The binder covers a largely nonpolar surface on the target, where a helix lies beside strands and proline-rich loops, with charged side chains around the rim. The target is an ATP-dependent DNA ligase family profile domain-containing protein from Nocardia, and the sequence used may be a single domain of it.

Target sequence: MLAIGGVPPDEPGWAVEMKWDGVRIIAVCTAGECALYSRSGNQVGDSYPELVMALKALAGKRSLILDGEIVAPEADGAPSFGRLQRRMHVARPTGQLIGEVPVRLFAFDVLTLDDRDTMRETYLIRREILTELAFATPLSAPPHWLDTDAEKLLEVAREHRLEGIVSKRADSVYLPGRRSPAWIKTPFRLNTEVVVAGWTFRAELQRMHERQI

The starting design is a 70-residue minibinder: MSSSSSSSSSEDDEILAELSHAIIRLFRLYARASFAGDDGAERVHREISRALKLYDRYKRRKKRRRRRKS

A model of the two together, with the target as the first chain:
Amino acid sequence: MLAIGGVPPDEPGWAVEMKWDGVRIIAVCTAGECALYSRSGNQVGDSYPELVMALKALAGKRSLILDGEIVAPEADGAPSFGRLQRRMHVARPTGQLIGEVPVRLFAFDVLTLDDRDTMRETYLIRREILTELAFATPLSAPPHWLDTDAEKLLEVAREHRLEGIVSKRADSVYLPGRRSPAWIKTPFRLNTEVVVAGWTFRAELQRMHERQI
Amino acid sequence: MSSSSSSSSSEDDEILAELSHAIIRLFRLYARASFAGDDGAERVHREISRALKLYDRYKRRKKRRRRRKS
Repeated sequence: MLAIGGVPPDEPGWAVEMKWDGVRIIAVCTAGECALYSRSGNQVGDSYPELVMALKALAGKRSLILDGEIVAPEADGAPSFGRLQRRMHVARPTGQLIGEVPVRLFAFDVLTLDDRDTMRETYLIRREILTELAFATPLSAPPHWLDTDAEKLLEVAREHRLEGIVSKRADSVYLPGRRSPAWIKTPFRLNTEVVVAGWTFRAELQRMHERQI
Repeated sequence: MSSSSSSSSSEDDEILAELSHAIIRLFRLYARASFAGDDGAERVHREISRALKLYDRYKRRKKRRRRRKS
């Protein structure tokens, strides 16, 4: 599911998540095998053997599909895309590289668990399912906050060098491969002109979208 | 700028600033604990949630006080 750009909603029924700076992936586990897919559909699991191993241990024989972000945190927990780039295109990394650039998978959604089509469940139910999976490092479910001050959380994201926040409608279903107004991303790294002149920013995004697919 | 408006706004602004600093510090602690795989990360997450609720309560109080003055 793809977010639209916008201001955070100022009404009940929305959760806020941090927007972590990394790479988006879909993890697919079935029959004791796990694969990681990039946004472009390429298998990338060879670059993250520790994540694949952790996913196999988590899923066991279960069928499990997760939506998440791979990040390379610094010692203070702040993500570094530059650190992540040292891992992204290296198949079968050495134990030294894995130790120098540890990665984490922040699983923020679940699309399938066994015979359940969890995509038809509400966002809140899908978050409860993530909690019940009981992730262990290097896997985790990132925090979410229902009915909260989104502007304050955007400031927290800035102070922690994140990309911004994502507001998610609590009663929404998951729509694979589709842009949905149920996910609103608010990046804080917009240039000042775009932030001040919101209509200019929206027009630029619309032009880019119309040129693309 | 009335003394009543300035005094009330100043108190709410100080409370909101202190809560904002606490939330930022708690999130940094959460991020360190989460990266390290420390079980305390979930407890820190709950404390962030409590602080955010308190922040929202005082922010709404400030908004109501401004409306009474207008």

All structures here are computed, and each change in binding is judged from a model's prediction, with nothing measured at the bench.

Two binder helices meet the target. The first presents Ser20, Ile24, Phe27, Tyr30, Ala31, Arg32 and Phe35. The second sets His45, Ile48, Ser49 and Leu52 along target Trp145, then Tyr55, Asp56 and Lys59 near target Asp149. Each mutant is made from and compared with the template, meaning the best design so far.

With F27Q, the modelled interaction gets far weaker. Binder Phe27 sits among target Met18, Trp20, Trp145, Val156, His160 and Leu162, and with glutamine there the model cannot place the binder reliably. A polar amide is probably a poor substitute for an aromatic ring in this mostly hydrophobic pocket.

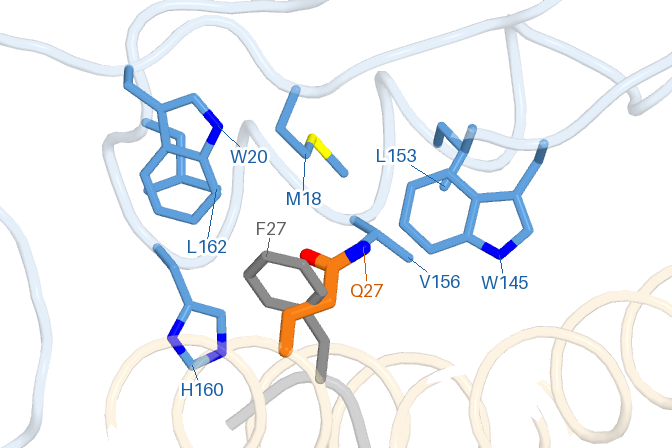
F27Q, with the old side chain in gray, the new one in orange and target residues including Met18, Trp20 and Trp145 in blue. These views use one predicted model apiece and draw its polar contacts as dashes; the text follows the consensus of the predictions, so the two can differ.

G37D comes out behind in the prediction. This binder loop position only grazes target Thr137 as either residue, and binder Phe35 even gains a contact with target Gly77. The contacts do not explain the loss, though the loop may prefer glycine's backbone freedom.

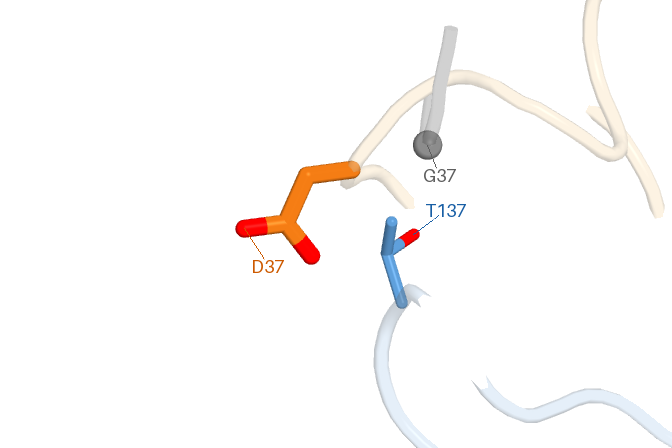
G37D beside target Thr137.

S34G leaves predicted binding about the same. Binder Ser34, in the first helix, brushes target Thr137 and Ser140, while glycine keeps only the faint contact with Thr137. The serine hydroxyl seems to contribute little, and the template stays as it is.

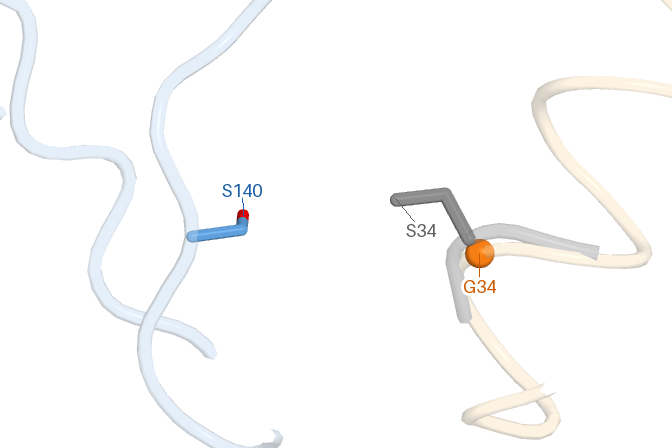
S34G beside target Ser140.

The F35P mutant is predicted to bind far worse. Binder Phe35 rests against target Pro73, Ala75, Pro102 and Arg104, and its backbone forms a hydrogen bond with that arginine. The mutant has no dependable binding arrangement. Proline both removes the aromatic ring and can distort a helix, so either effect could be responsible.

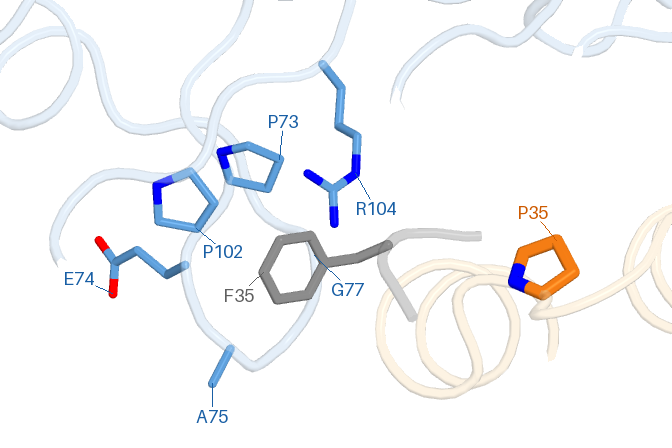
F35P laid onto the template's pose, with target Pro73, Ala75, Pro102 and Arg104.

For S49I, the predicted effect is strongly negative. Ser49, on the binder's second helix, makes a hydrogen bond to target Trp145, whereas with isoleucine the binder's position becomes uncertain. Isoleucine has no hydroxyl to offer, and its branched side chain may also crowd the tryptophan.

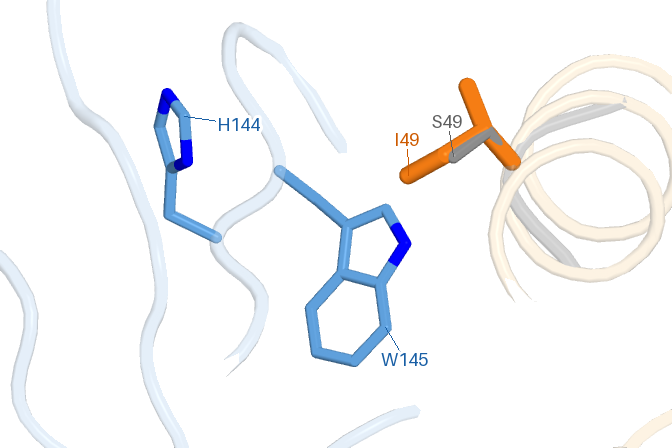
S49I overlaid on the template's pose, next to target His144 and Trp145.

F27I makes the design far less likely to bind, by the model. No trustworthy complex emerges to replace the one with binder Phe27 against target Met18, Trp20 and Trp145. Since isoleucine and glutamine both fare badly, the pocket appears to need the reach and flat shape of the ring as well as its nonpolar character.

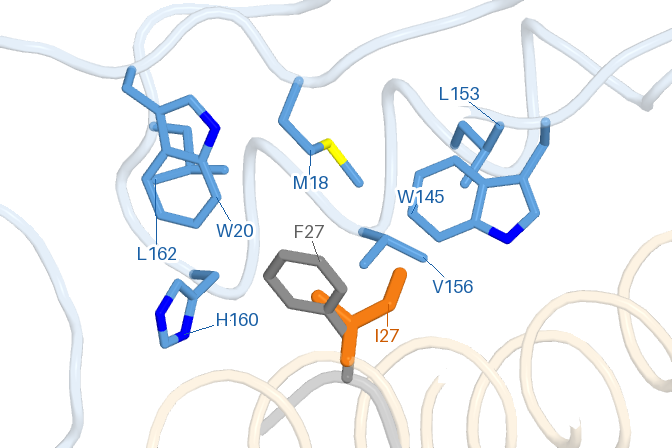
F27I placed on the template's pose, among target Met18, Trp20, Trp145, Val156 and Leu162.

R28A comes out ahead in the prediction. Arg28, on the binder's first helix, makes only glancing contact with target Asp76, Glu159 and His160, and alanine still skims Asp76 and His160. No new contact accounts for the gain. The arginine forms no salt bridge with the nearby acids, so trading a long, flexible side chain for a small, helix-favoring one may help. R28A joins the template.

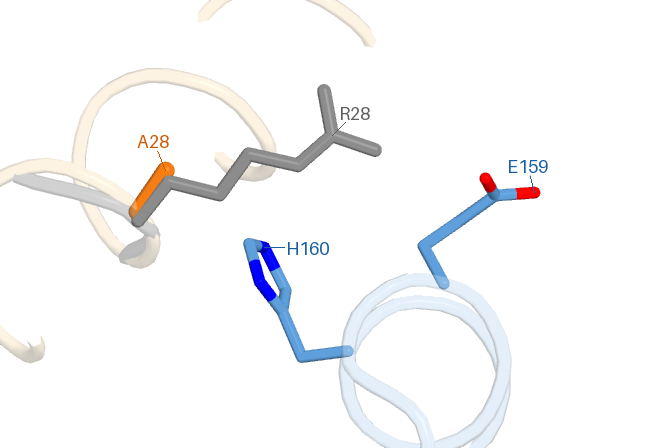
R28A near target Glu159 and His160.

With I24R, the design is predicted to bind worse. In the template, binder Ile24 lies against Val156 and Glu159 on the target helix, with a backbone hydrogen bond to target His160. Arginine keeps the Glu159 contact and adds a salt bridge to it, but loses the other interactions and brings its positive charge close to target Lys152. Those costs apparently outweigh the new ion pair.

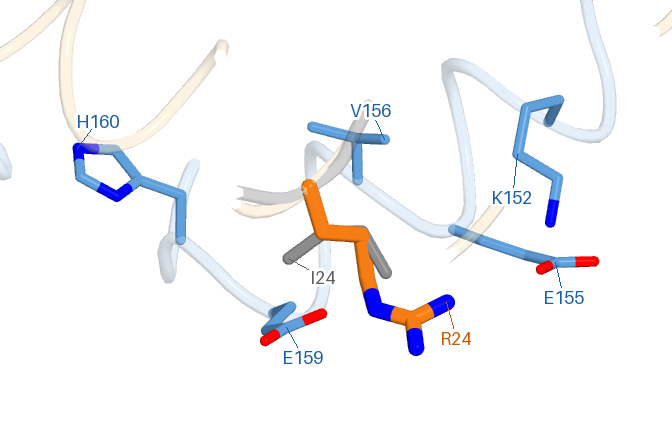
I24R with target Lys152, Val156, Glu159 and His160.

Y30K falls far behind the template in the prediction. Binder Tyr30 leans on target Pro143, and the lysine mutant cannot be positioned with any certainty. Aromatic rings pair well with proline, and a flexible, charged chain probably cannot supply the same broad face.

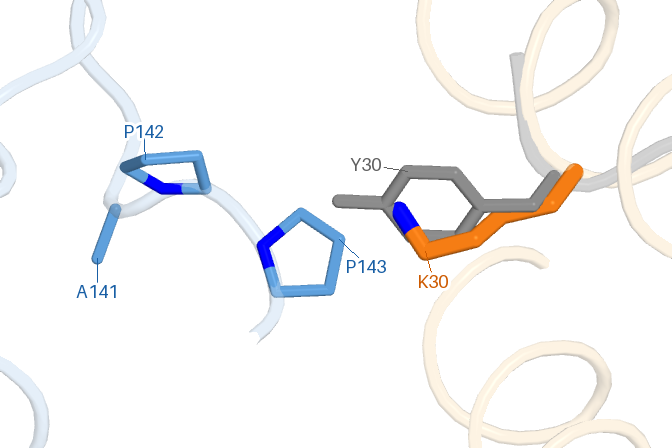
Y30K alongside target Ala141, Pro142 and Pro143.

The modelled interaction becomes much weaker with L52Y. Binder Leu52 fits against target Trp145 and Leu153, while tyrosine leaves the model without a convincing complex. The likely difficulty is fitting a larger, rigid ring with a polar tip into a space that suits leucine.

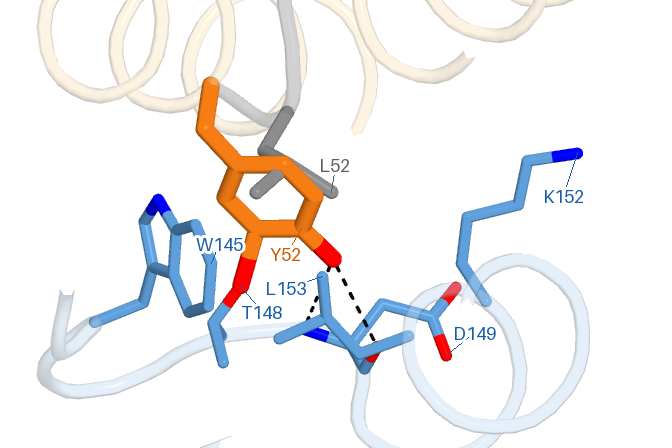
L52Y with target Trp145, Asp149, Lys152 and Leu153.

The predicted effect of S34R is positive. Where binder Ser34 hardly reaches target Thr137 and Ser140, arginine makes full contact with target Phe106 and Ser140. Its long chain and flat guanidinium group are well suited to lying against an aromatic ring. Added reach would explain both this gain and the earlier indifference to glycine, since neither small residue gets as far as Phe106. The template now carries R28A and S34R.

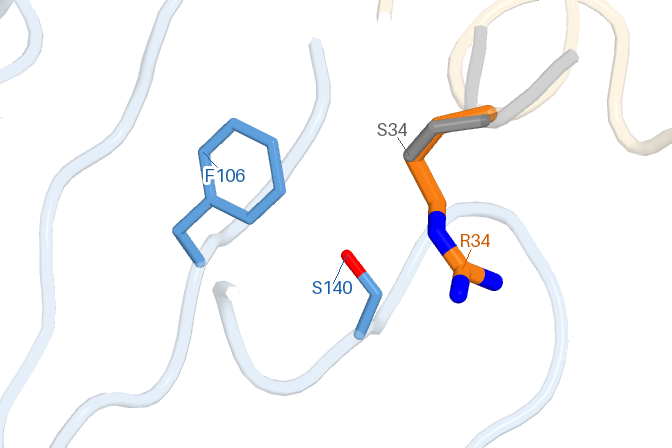
S34R with target Phe106 and Ser140.

The I24Y mutant is less likely to bind, by the model. In this template, binder Ile24 contacts target Glu159 and makes its backbone hydrogen bond to target His160. Tyrosine spreads over target Glu155, Val156 and Glu159, but the hydrogen bond disappears, and binder Tyr55 loses contact with target Asp149. As with arginine, a longer side chain here may shift how the binder sits.

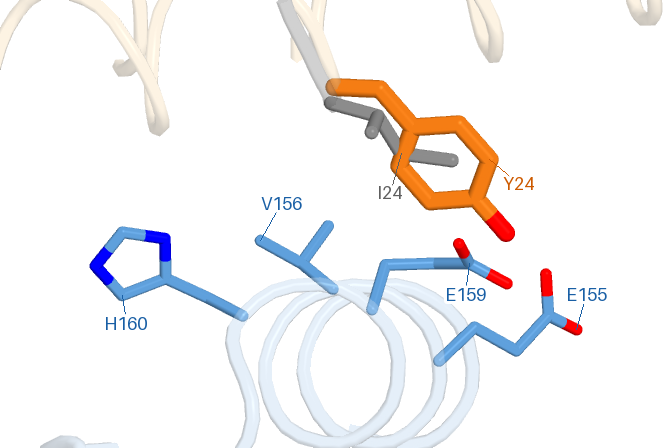
I24Y beside target Glu155, Val156, Glu159 and His160.

With A31M, the modelled interaction gets stronger. Binder Ala31 meets only target Gly77, while methionine also reaches target Trp20, Ala78 and His160. Binder Ile24 regains its contact with target Val156 as well. The flexible, nonpolar side chain plausibly fills spare room at the edge of the pocket holding binder Phe27. A31M is carried forward with R28A and S34R.

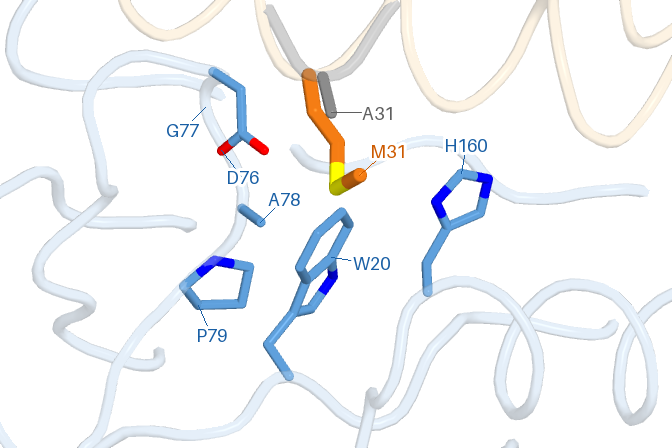
A31M among target Trp20, Gly77, Ala78 and His160.

M31S is predicted to bind worse than this template. Serine retains the contact with target Gly77 but gives up methionine's contacts with target Trp20, Ala78 and His160. Elsewhere, binder Ile24 loses its packing against target Val156, and binder Arg34 against target Ser140. Like alanine, serine seems too short to fill the space, so methionine stays.

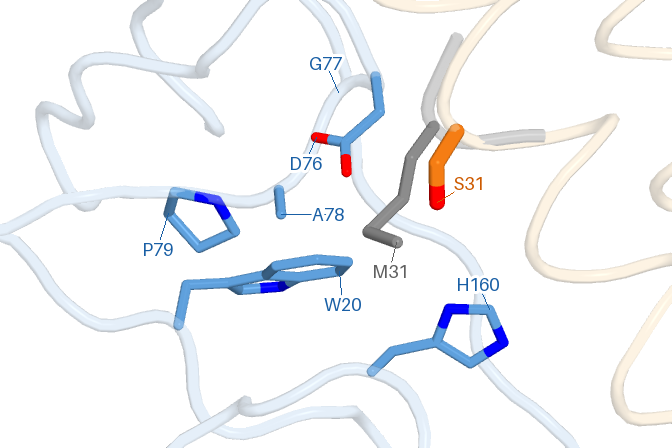
M31S with target Trp20, Gly77, Ala78 and His160.

S20W has a large negative effect in the prediction. Binder Ser20 forms a hydrogen bond with target Lys152. Tryptophan replaces it with packing against target Lys152, Glu155 and Val156, and binder Tyr55 picks up a hydrogen bond to that lysine. The contacts alone do not explain so large a drop, but a bulky ring may be poorly accommodated on this charged rim.

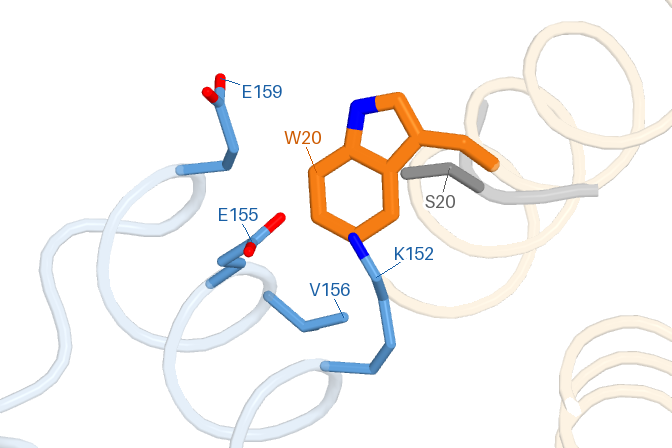
S20W next to target Lys152, Glu155, Val156 and Glu159.

Y55Q comes out behind in the prediction. Binder Tyr55 lies across target Asp149 and Lys152, whereas glutamine contacts only the lysine. Binder Asp56 is also no longer close to the like-charged target Asp149, but any relief from repulsion seems too small to repay the loss of the ring.

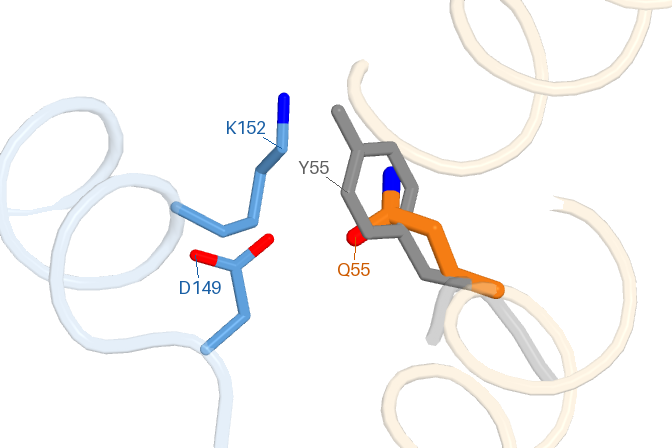
Y55Q with target Asp149 and Lys152.

The best design overall carries R28A, A31M and S34R. It is predicted to bind far better than the starting design, and its interface is modelled with confidence.

Final sequence: MSSSSSSSSSEDDEILAELSHAIIRLFALYMRARFAGDDGAERVHREISRALKLYDRYKRRKKRRRRRKS

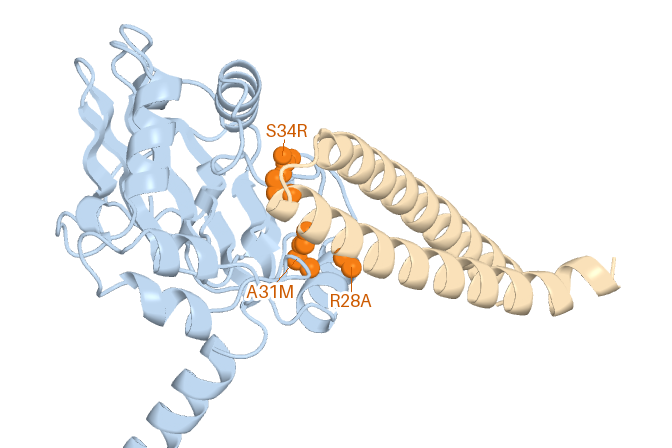
The whole final complex, with the target in pale blue, the binder in pale orange and the side chains changed by R28A, A31M and S34R as orange spheres.

Against this target, the predictions favor a first helix anchored by aromatic side chains: binder Phe27 in the pocket around target Trp20 and Trp145, binder Tyr30 on target Pro143, and binder Phe35 against target Pro73, Pro102 and Arg104. They also favor long side chains where there appears to be room, with methionine at binder position 31 reaching target Trp20 and arginine at 34 reaching target Phe106. At binder position 28, which contributes little contact, alanine is preferred to arginine. On the second helix, they favor the small, hydrogen-bonding Ser49 and aliphatic Leu52 against target Trp145, and the ring of binder Tyr55 over target Asp149 and Lys152. Binder His45, Ile48 and Lys59 also make contacts, the last a salt bridge to target Asp149, but their importance is untested.

The predictions argue against replacing the binder's aromatic anchors with the nonaromatic residues tried, putting aspartate in place of loop Gly37, or enlarging binder Ser20, Ile24, Ser49 or Leu52. Facing the target helix, they favor a small polar residue at binder position 20 and a compact hydrophobic one at 24, even over side chains that offer more contact or a salt bridge.